# A two-helix footprint on the ATP synthase delta/epsilon N-terminal domain

The surface covered by this binder is a run of target strands and the loops joining them. It is mostly greasy, with a few charged side chains around it. The target is the N-terminal domain of a delta/epsilon subunit of the ATP synthase F1 complex, from Clostridia; in the intact enzyme this subunit belongs to the rotating central stalk. No binding was measured for anything below: structures and outcomes alike are computed.

Target sequence: MANMQLTIVTPSGLEYDGEAEFVRVRATTGDVAILPKHIDYAAALGRGRAKIVADGKPREADIDGGMLIVSQDKVEILTSNFLWTE

Starting minibinder, 93 residues: NKGELEIRSIMLELLLILEKPFGKDPPPELVKFMYDLLKELRKKLDKGIKDFTIKRKVSFKKDKKIKYVVIVTVKRKNGKPKLKVKIKEKKIN

Predicted complex (target, then binder):
């Protein structure tokens, strides 16, 4: 299965730095799902639950504010409000 | 990768500065501006350019009454990056 490289950055450092096969976040315009080979994309993040799947294992986190940047199978989330929920 | 971490730190700092006046739902022009700045910073990293100055400017209107001009300078000298952000506003008549 094709993978993306996901990085989640907060002021305290890296919250995630690894492969992911699926990322869903709440953009200010609605939920956005990112899969491998996604086109270049940038969005402001609103308040919501994020879902990340890596090695077939889902994880969820709360995000409020930030930026999503997608380019060349790299997915970057920059946020000051991040908390793993399960 | 030290260079990628530095770029991400610069972009996060910029995001936090811009959230104060513009909130968490910035205009599309500002989102694109930040994306383009990230790409330029990565190009410097990919080319191994260690010292540089990037100055980028974007303008947009809010509420049909105010034009904002955002000027961002990223200067890297002797391995130390410095971010400067100027935000100007001008009433539209």

The starting design lays two helices and the loop between them on the target. On helix 1, binder Leu12 packs against target Val9, Thr10, Pro11, Leu78 and Thr79, with binder Leu5 on target Leu14 and binder Leu15 on target Gly66 and Leu78. Binder Arg8 pairs with target Glu76. In the loop, binder Lys24 pairs with target Asp64, and binder Asp25 hydrogen-bonds to target Thr28. On helix 2, binder Val31, Met34, Tyr35 and Leu38 cover target Ala42, Ala43, Met67 and Ile69. This is the first working design, and each variant is compared with the working design of its moment.

## 1. Positions 5, 12 and 19

The first variant put glutamate in place of Leu5, asparagine in place of Leu12 and leucine in place of Glu19, all on helix 1. Leu5 had packed on target Leu14, and Leu12 on the greasy patch from Val9 to Pro11 and on Leu78 and Thr79. Glu19 had no lasting contact with the target.

Computed binding went down sharply, and the working design stayed as it was. The model no longer placed the binder reliably, so there are no new contacts to read. A likely contributor is the loss of two nonpolar side chains from a nonpolar surface, though the three edits cannot be told apart.

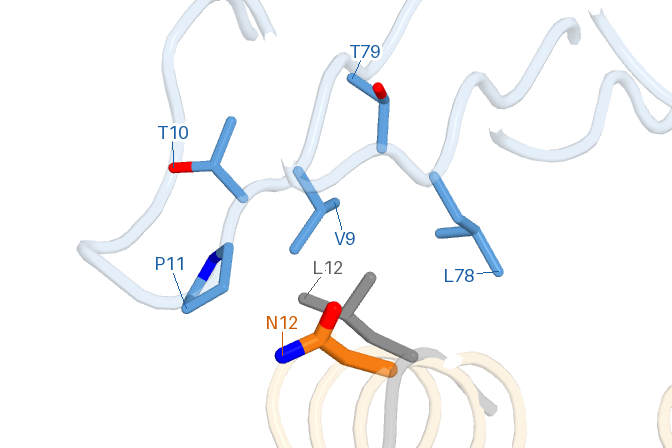
Asparagine in place of binder Leu12, laid onto the earlier design's pose, with target Val9, Thr10, Pro11, Leu78 and Thr79; the old side chain is gray, the new one orange and the target's residues blue. In every panel, a dashed line is a polar contact in that particular model; the text counts only contacts that most of the models share.

## 2. Positions 12, 15 and 35

Here glutamate replaced Leu12, valine replaced Leu15, and lysine replaced Tyr35. Leu12 and Leu15 both reached target Leu78 from helix 1. Tyr35, on helix 2, packed on target Ala42 and Ile69 and hydrogen-bonded to target Asp40.

The variant ranked far worse by prediction, and none of its edits was kept. Again no dependable pose emerged. Placing a charge at position 12, among nonpolar target residues, probably hurt, but the shares of the other two edits are unknown.

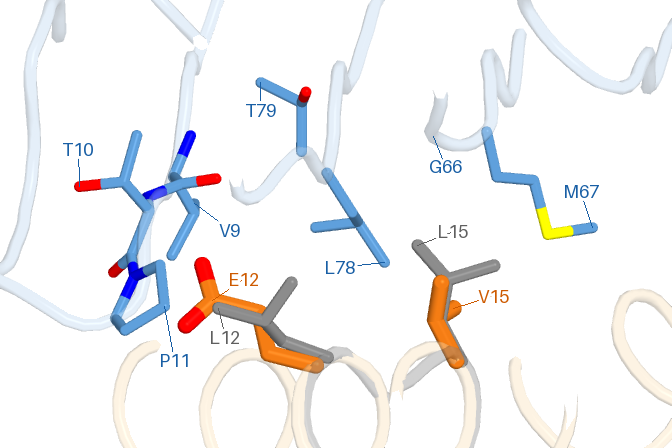
Glutamate in place of binder Leu12 and valine in place of Leu15, laid onto the earlier design's pose, with target Val9, Thr10, Pro11, Gly66, Met67, Leu78 and Thr79.

## 3. Positions 15, 35 and 42

This variant carried isoleucine in place of Leu15, isoleucine in place of Tyr35 and tyrosine in place of Arg42. Leu15 had packed on target Gly66 and Leu78, and Tyr35 on target Ala42 and Ile69 while bonding to Asp40. Arg42, on helix 2, formed a salt bridge with target Glu76 but also lay near the like charge of target Lys74.

It was predicted to impair binding severely, so the working design did not change. The binder's placement was once more unreliable. Isoleucine at position 35 has neither the aromatic ring nor the hydroxyl of tyrosine, which may be part of the reason.

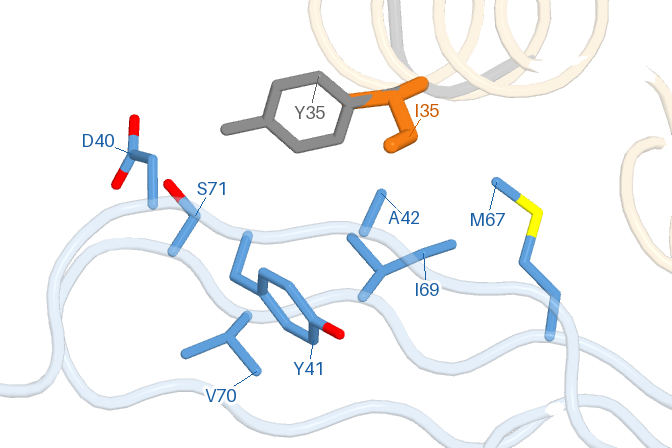
Isoleucine in place of binder Tyr35, laid onto the earlier design's pose, with target Asp40, Tyr41, Ala42, Met67, Ile69, Val70 and Ser71.

## 4. Positions 8 and 15

Threonine went in place of Arg8, and alanine in place of Leu15. Arg8 had packed on target Thr7 and Val9, hydrogen-bonded to Thr7 and paired with Glu76. Leu15 had packed on target Gly66 and Leu78.

Predicted binding was reduced, and both edits were dropped. Thr8 kept only target Val9, and Ala15 made no lasting contact. Binder Val31 gained target Met67, and binder Tyr35 now packed on target Asp40, evidently without making up the difference. The shorter side chains probably left part of the surface uncovered; which one mattered more is open.

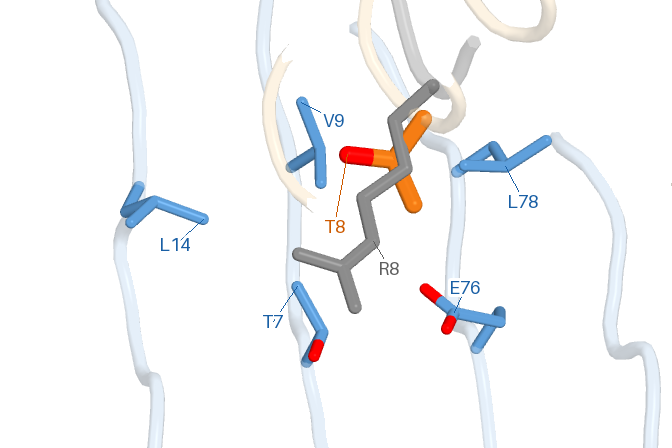
Threonine in place of binder Arg8, with target Thr7, Val9, Leu14, Glu76 and Leu78.

## 5. Positions 8 and 31

Next came lysine in place of Arg8 and alanine in place of Val31. The arginine had the contacts just described. Val31, near the start of helix 2, packed on target Ala42 and Ala43.

The variant ranked worse in the predictions and was not adopted. Lys8 still packed on and hydrogen-bonded to target Thr7, but lost Val9 and the salt bridge with Glu76. Ala31 packed on target Ala43, Ala44 and Met67, giving up Ala42. Less nonpolar contact around position 8 may explain the drop, though the alanine could share the blame.

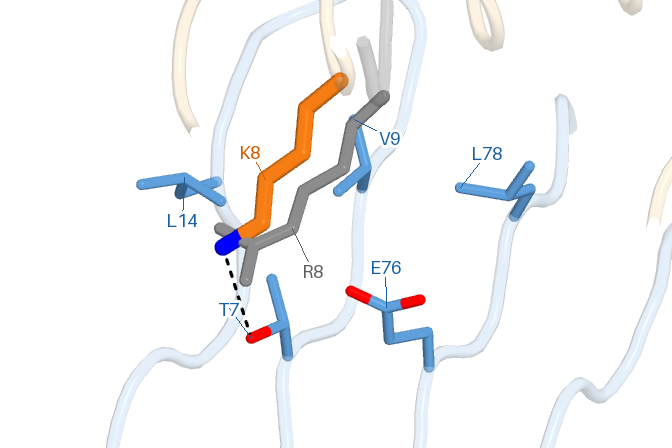
Lysine in place of binder Arg8, with target Thr7, Val9, Leu14, Glu76 and Leu78.

## 6. Positions 26 and 34

Leucine replaced Pro26 in the loop, and valine replaced Met34 on helix 2. Pro26 had packed on target Ala44, and Met34 on target Met67.

Computed binding went up, so both edits were carried into the working design. The contacts don't explain why. Leu26 only grazed target Ala44, and Val34 packed on the same Met67 as before. Elsewhere, binder Arg8 lost its hydrogen bond to target Thr7, and binder Leu15 lost its packing on target Gly66.

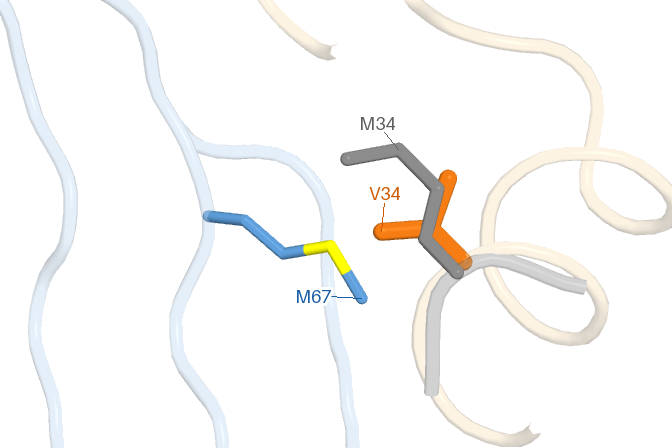
Valine in place of binder Met34, with target Met67.

## 7. Positions 12 and 38

This variant set proline in place of Leu12 and isoleucine in place of Leu38. In the working design, Leu12 packed on target Thr10, Pro11, Leu78 and Thr79, and Leu38, on helix 2, packed on target Ile69.

Predicted binding was essentially unchanged, and the working design stood. Pro12 packed on target Val9, Thr10, Pro11 and Leu78, and its backbone hydrogen-bonded to target Ser80. Ile38 kept Ile69 and added Leu78. Binder Ser9 gained contacts with target Thr10 and Pro11, and binder Leu5 with Gly13, while binder Arg8 lost Val9 and binder Val31 lost Ala43. Both new side chains are nonpolar like the old ones, which may be why gains and losses roughly balanced.

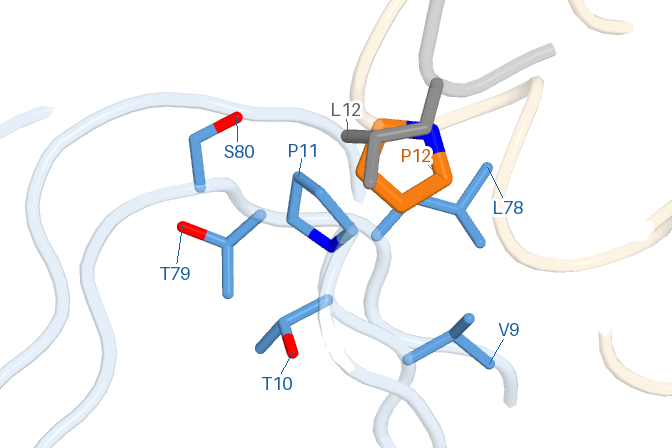
Proline in place of binder Leu12, with target Val9, Thr10, Pro11, Leu78, Thr79 and Ser80.

## 8. Positions 4 and 19

Arginine was put in place of both Glu4 and Glu19, at opposite ends of helix 1. Glu4 lay near the like charge of target Glu76, and Glu19 had only marginal contact with target Gly65 and Gly66.

The pair was predicted to destabilize the complex strongly, and neither edit was kept. Arg4 now lay near target Lys74, another like charge, and Arg19 made only glancing contact with target Asp64, Gly65, Gly66, Ser80 and Asn81. In the loop, binder Lys24 lost its packing on Gly65 and binder Asp25 its hydrogen bond to Thr28. Repulsion between Arg4 and Lys74 is a plausible contributor, but the two edits were not separated.

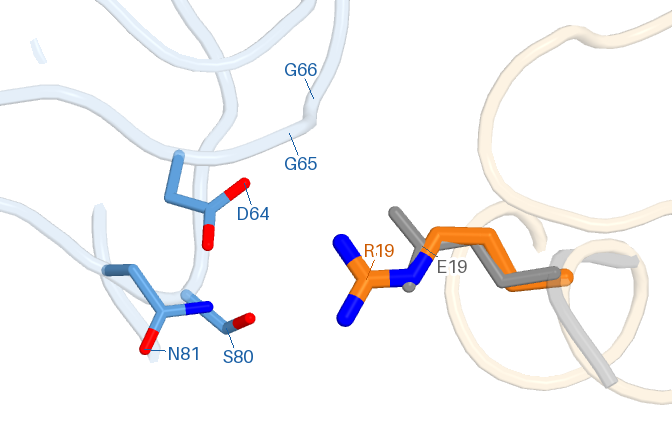
Arginine in place of binder Glu19, with target Asp64, Gly65, Gly66, Ser80 and Asn81.

## 9. Positions 25 and 31

Isoleucine took the place of Asp25, and arginine the place of Val31. The aspartate had hydrogen-bonded to and packed on target Thr28. The valine had packed on target Ala42 and Ala43.

By prediction this variant ranked far worse, leaving the working design in place. No trustworthy pose was found. A charged arginine is a poor match for small, nonpolar alanines, and losing the aspartate's hydrogen bond may have added to the damage.

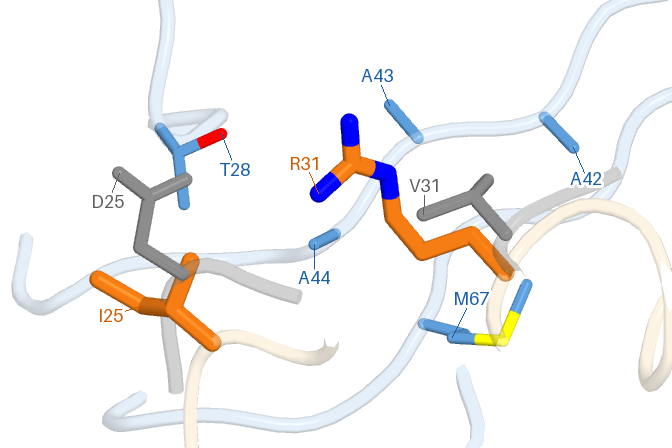
Arginine in place of binder Val31 and isoleucine in place of Asp25, with target Thr28, Ala42, Ala43, Ala44 and Met67.

## 10. Positions 31 and 38

Leucine went in place of Val31 and valine in place of Leu38. Both originals were on helix 2, with Val31 on target Ala42 and Ala43 and Leu38 on target Ile69.

Computed binding fell steeply, and the edits were discarded. Yet the interface looked largely intact. Leu31 packed on target Ala43, Ala44 and Met67, Val38 stayed on Ile69, and binder Lys39 even gained a salt bridge with target Asp40. Binder Lys24 did lose its packing on target Asp64. Leucine may be too large beside the alanines, but these contacts don't account for so large a fall.

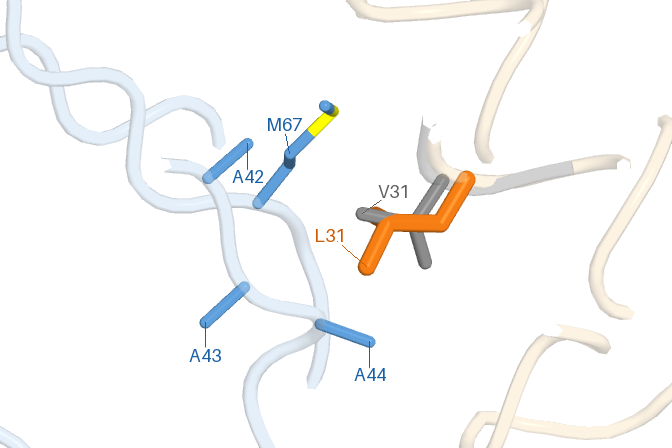
Leucine in place of binder Val31, with target Ala42, Ala43, Ala44 and Met67.

## 11. Positions 12, 24 and 39

Tryptophan in place of Leu12 was combined with methionine in place of Lys24 and arginine in place of Lys39. Leu12 packed on target Thr10, Pro11, Leu78 and Thr79. Lys24 packed on target Asp64 and Gly65 and formed a salt bridge with Asp64. Lys39 had only slight contact with target Asp40.

The combination was predicted to impair binding badly and was set aside. The binder could not be placed with any certainty. Methionine has no charge to offer target Asp64, a likely cost, though the bulk of tryptophan could matter as much.

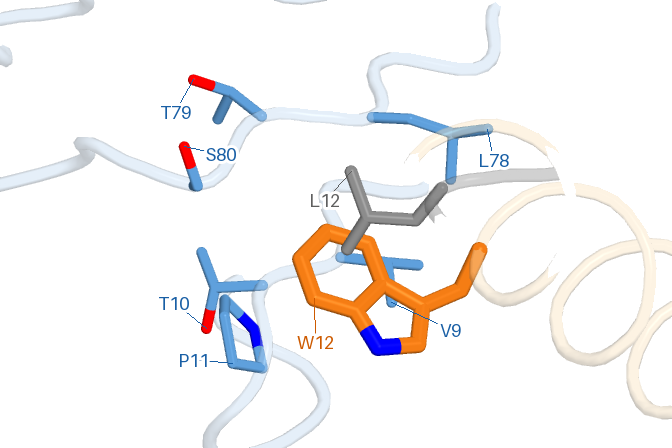
Tryptophan in place of binder Leu12, with target Val9, Thr10, Pro11, Leu78, Thr79 and Ser80.

## 12. Positions 8 and 9

Two neighbors on helix 1 changed: asparagine in place of Arg8 and methionine in place of Ser9. Arg8 packed on target Thr7, Val9 and Leu78 and paired with Glu76. Ser9 had no lasting target contact.

Predicted binding improved, and both edits joined the working design. Asn8 kept Val9 and Leu78 and replaced the salt bridge with a hydrogen bond to Glu76. Met9 packed on target Val9 and Pro11. Binder Leu5 also gained Val9, binder Leu16 gained Ser80, and binder Lys39 formed a salt bridge with Asp40. The new nonpolar contact from Met9 probably helped, although its share can't be separated from that of Asn8.

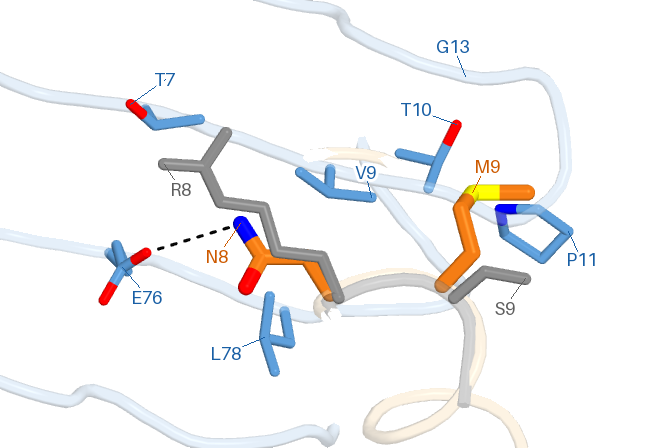
Asparagine in place of binder Arg8 and methionine in place of Ser9, with target Thr7, Val9, Thr10, Pro11, Gly13, Glu76 and Leu78.

## 13. Positions 8, 21 and 42

This variant placed leucine in place of Asn8, alanine in place of Pro21 and glutamine in place of Arg42. Asn8 had packed on target Val9 and Leu78 and hydrogen-bonded to Glu76. Pro21, late in helix 1, had no lasting target contact. Arg42 paired with target Glu76 while lying near like-charged Lys74.

The variant was predicted to stabilize the complex further, and all three edits were carried forward. Leu8 packed on target Val9, Glu76 and Leu78. Ala21 still had no lasting contact, and Gln42 hydrogen-bonded to Glu76. Binder Glu4 lost its salt bridge with Lys74. A nonpolar side chain at position 8 suits Val9 and Leu78, which may account for some of the gain.

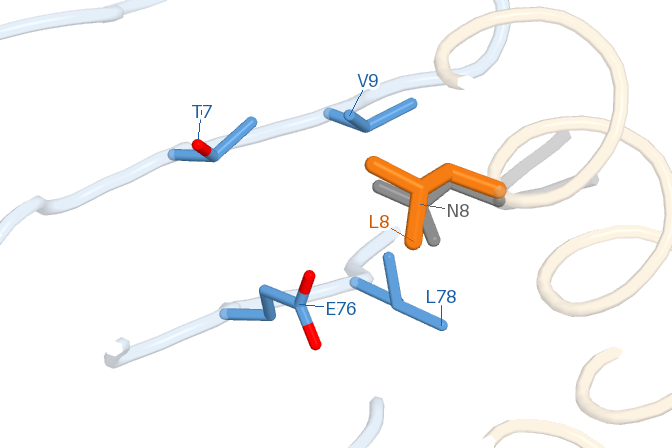
Leucine in place of binder Asn8, with target Thr7, Val9, Glu76 and Leu78.

## 14. Positions 12 and 24

Phenylalanine replaced Leu12, and serine replaced Lys24. The leucine packed on target Val9, Thr10, Pro11, Leu78 and Thr79. The lysine packed on target Gly65 and formed a salt bridge with Asp64.

The result ranked far worse by prediction, and the working design was retained. Phe12 picked up target Ser80 but lost Val9, and Ser24 made only faint contact with target Thr28, Ala44 and Leu45. Binder Leu5 and Leu16 lost Val9 and Ser80 respectively. Serine cannot replace the lysine's charge opposite Asp64, a probable part of the loss.

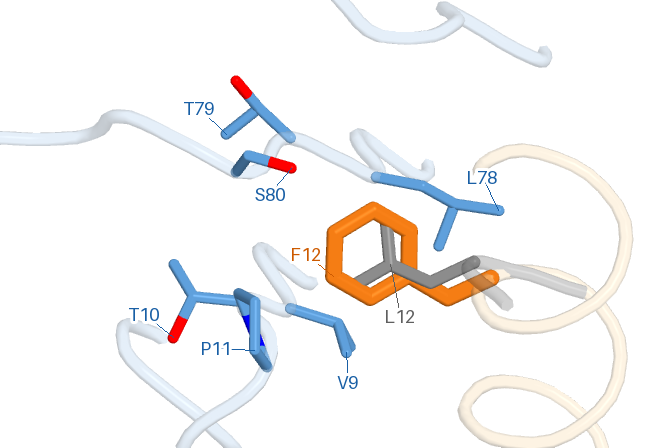
Phenylalanine in place of binder Leu12, with target Val9, Thr10, Pro11, Leu78, Thr79 and Ser80.

## 15. Positions 35 and 38

On helix 2, phenylalanine went in place of Tyr35 and threonine in place of Leu38. Tyr35 packed on target Ala42 and Ile69 and hydrogen-bonded to Asp40. Leu38 packed on target Ile69.

Computed binding held about level, and the edits were not adopted. Phe35 lost the hydrogen bond but packed on target Asp40, Ala42, Ile69 and Ser71, while Thr38 stayed on Ile69. Keeping an aromatic ring at position 35 may have offset the missing hydroxyl.

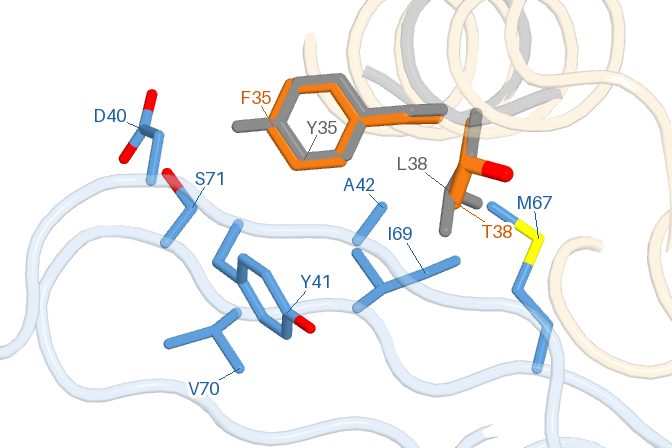
Phenylalanine in place of binder Tyr35 and threonine in place of Leu38, with target Asp40, Tyr41, Ala42, Met67, Ile69, Val70 and Ser71.

## 16. Positions 12 and 24

Glutamine stood in place of Leu12 and aspartate in place of Lys24. The originals were the leucine on target Val9, Thr10, Pro11, Leu78 and Thr79, and the lysine paired with target Asp64.

Predicted binding was reduced, and the working design kept both originals. Gln12 lost Val9, though its side chain hydrogen-bonded to the backbone of target Thr79. Asp24 now faced the like charge of Asp64, and binder Met9 lost target Pro11. Repulsion at position 24 is a likely cause, with the polar Gln12 perhaps contributing.

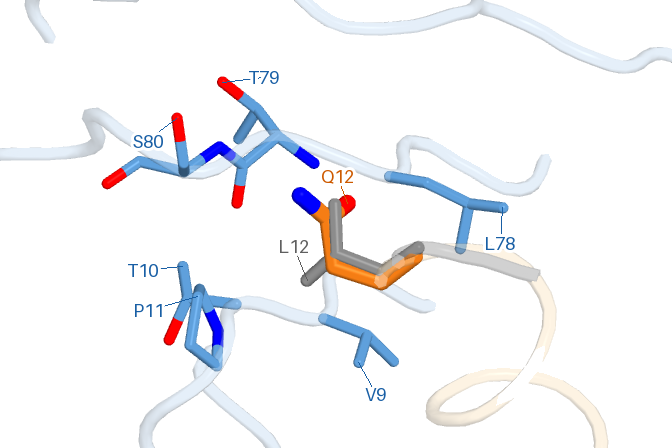
Glutamine in place of binder Leu12, with target Val9, Thr10, Pro11, Leu78, Thr79 and Ser80.

## The final design

The best design overall is the one reached in variant 13. It differs from the start by Leu8, Met9, Ala21, Leu26, Val34 and Gln42, and its predicted binding is far better.

Final sequence: NKGELEILMIMLELLLILEKAFGKDLPPELVKFVYDLLKELQKKLDKGIKDFTIKRKVSFKKDKKIKYVVIVTVKRKNGKPKLKVKIKEKKIN

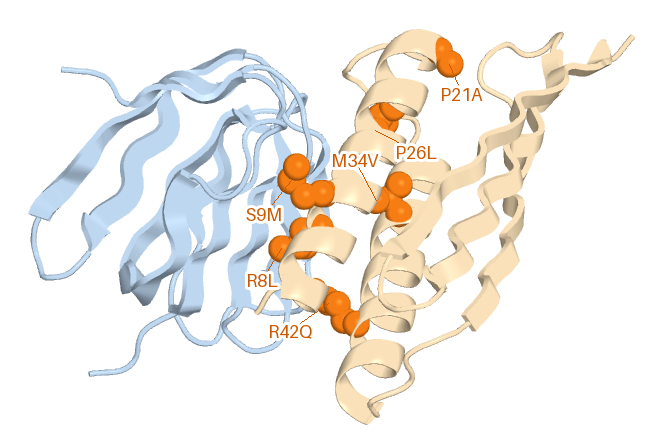
The whole final complex, with the target pale blue, the binder pale orange and the side chains that differ from the start as orange spheres.

## What this target wants from a binder

The predictions favor a nonpolar stripe along helix 1, facing target Val9, Pro11 and Leu78. Leucine is the best-supported choice at position 12: asparagine, glutamate, tryptophan, phenylalanine and glutamine all appeared in losing variants, and only proline held level. Each had a partner edit, so the cost of any one is uncertain. Leucine also looks best at position 15, where valine, isoleucine and alanine all came with losses. At position 8, leucine followed asparagine, which followed arginine, each step arriving with other edits; methionine at position 9 adds nonpolar cover.

In the loop, the predictions favor a positive charge at position 24, opposite target Asp64. Methionine, serine and aspartate there all accompanied losses. Aspartate at position 25, bonded to target Thr28, is worth keeping, on the thinner evidence of one paired edit.

On helix 2, valine seems to suit position 31 against the target's alanines, since smaller, larger and charged replacements all came with poorer predictions. Position 35 favors an aromatic ring: phenylalanine held level, while lysine and isoleucine appeared in failing variants. Position 38 seems more forgiving, as isoleucine and threonine held level, though valine was part of a steep fall. Glutamine at position 42 can still bond to target Glu76 without placing a positive charge near Lys74.

What to avoid, on these predictions, is charge against the greasy strands, a negative charge facing Asp64, and shortened side chains where helix 1 meets Leu78.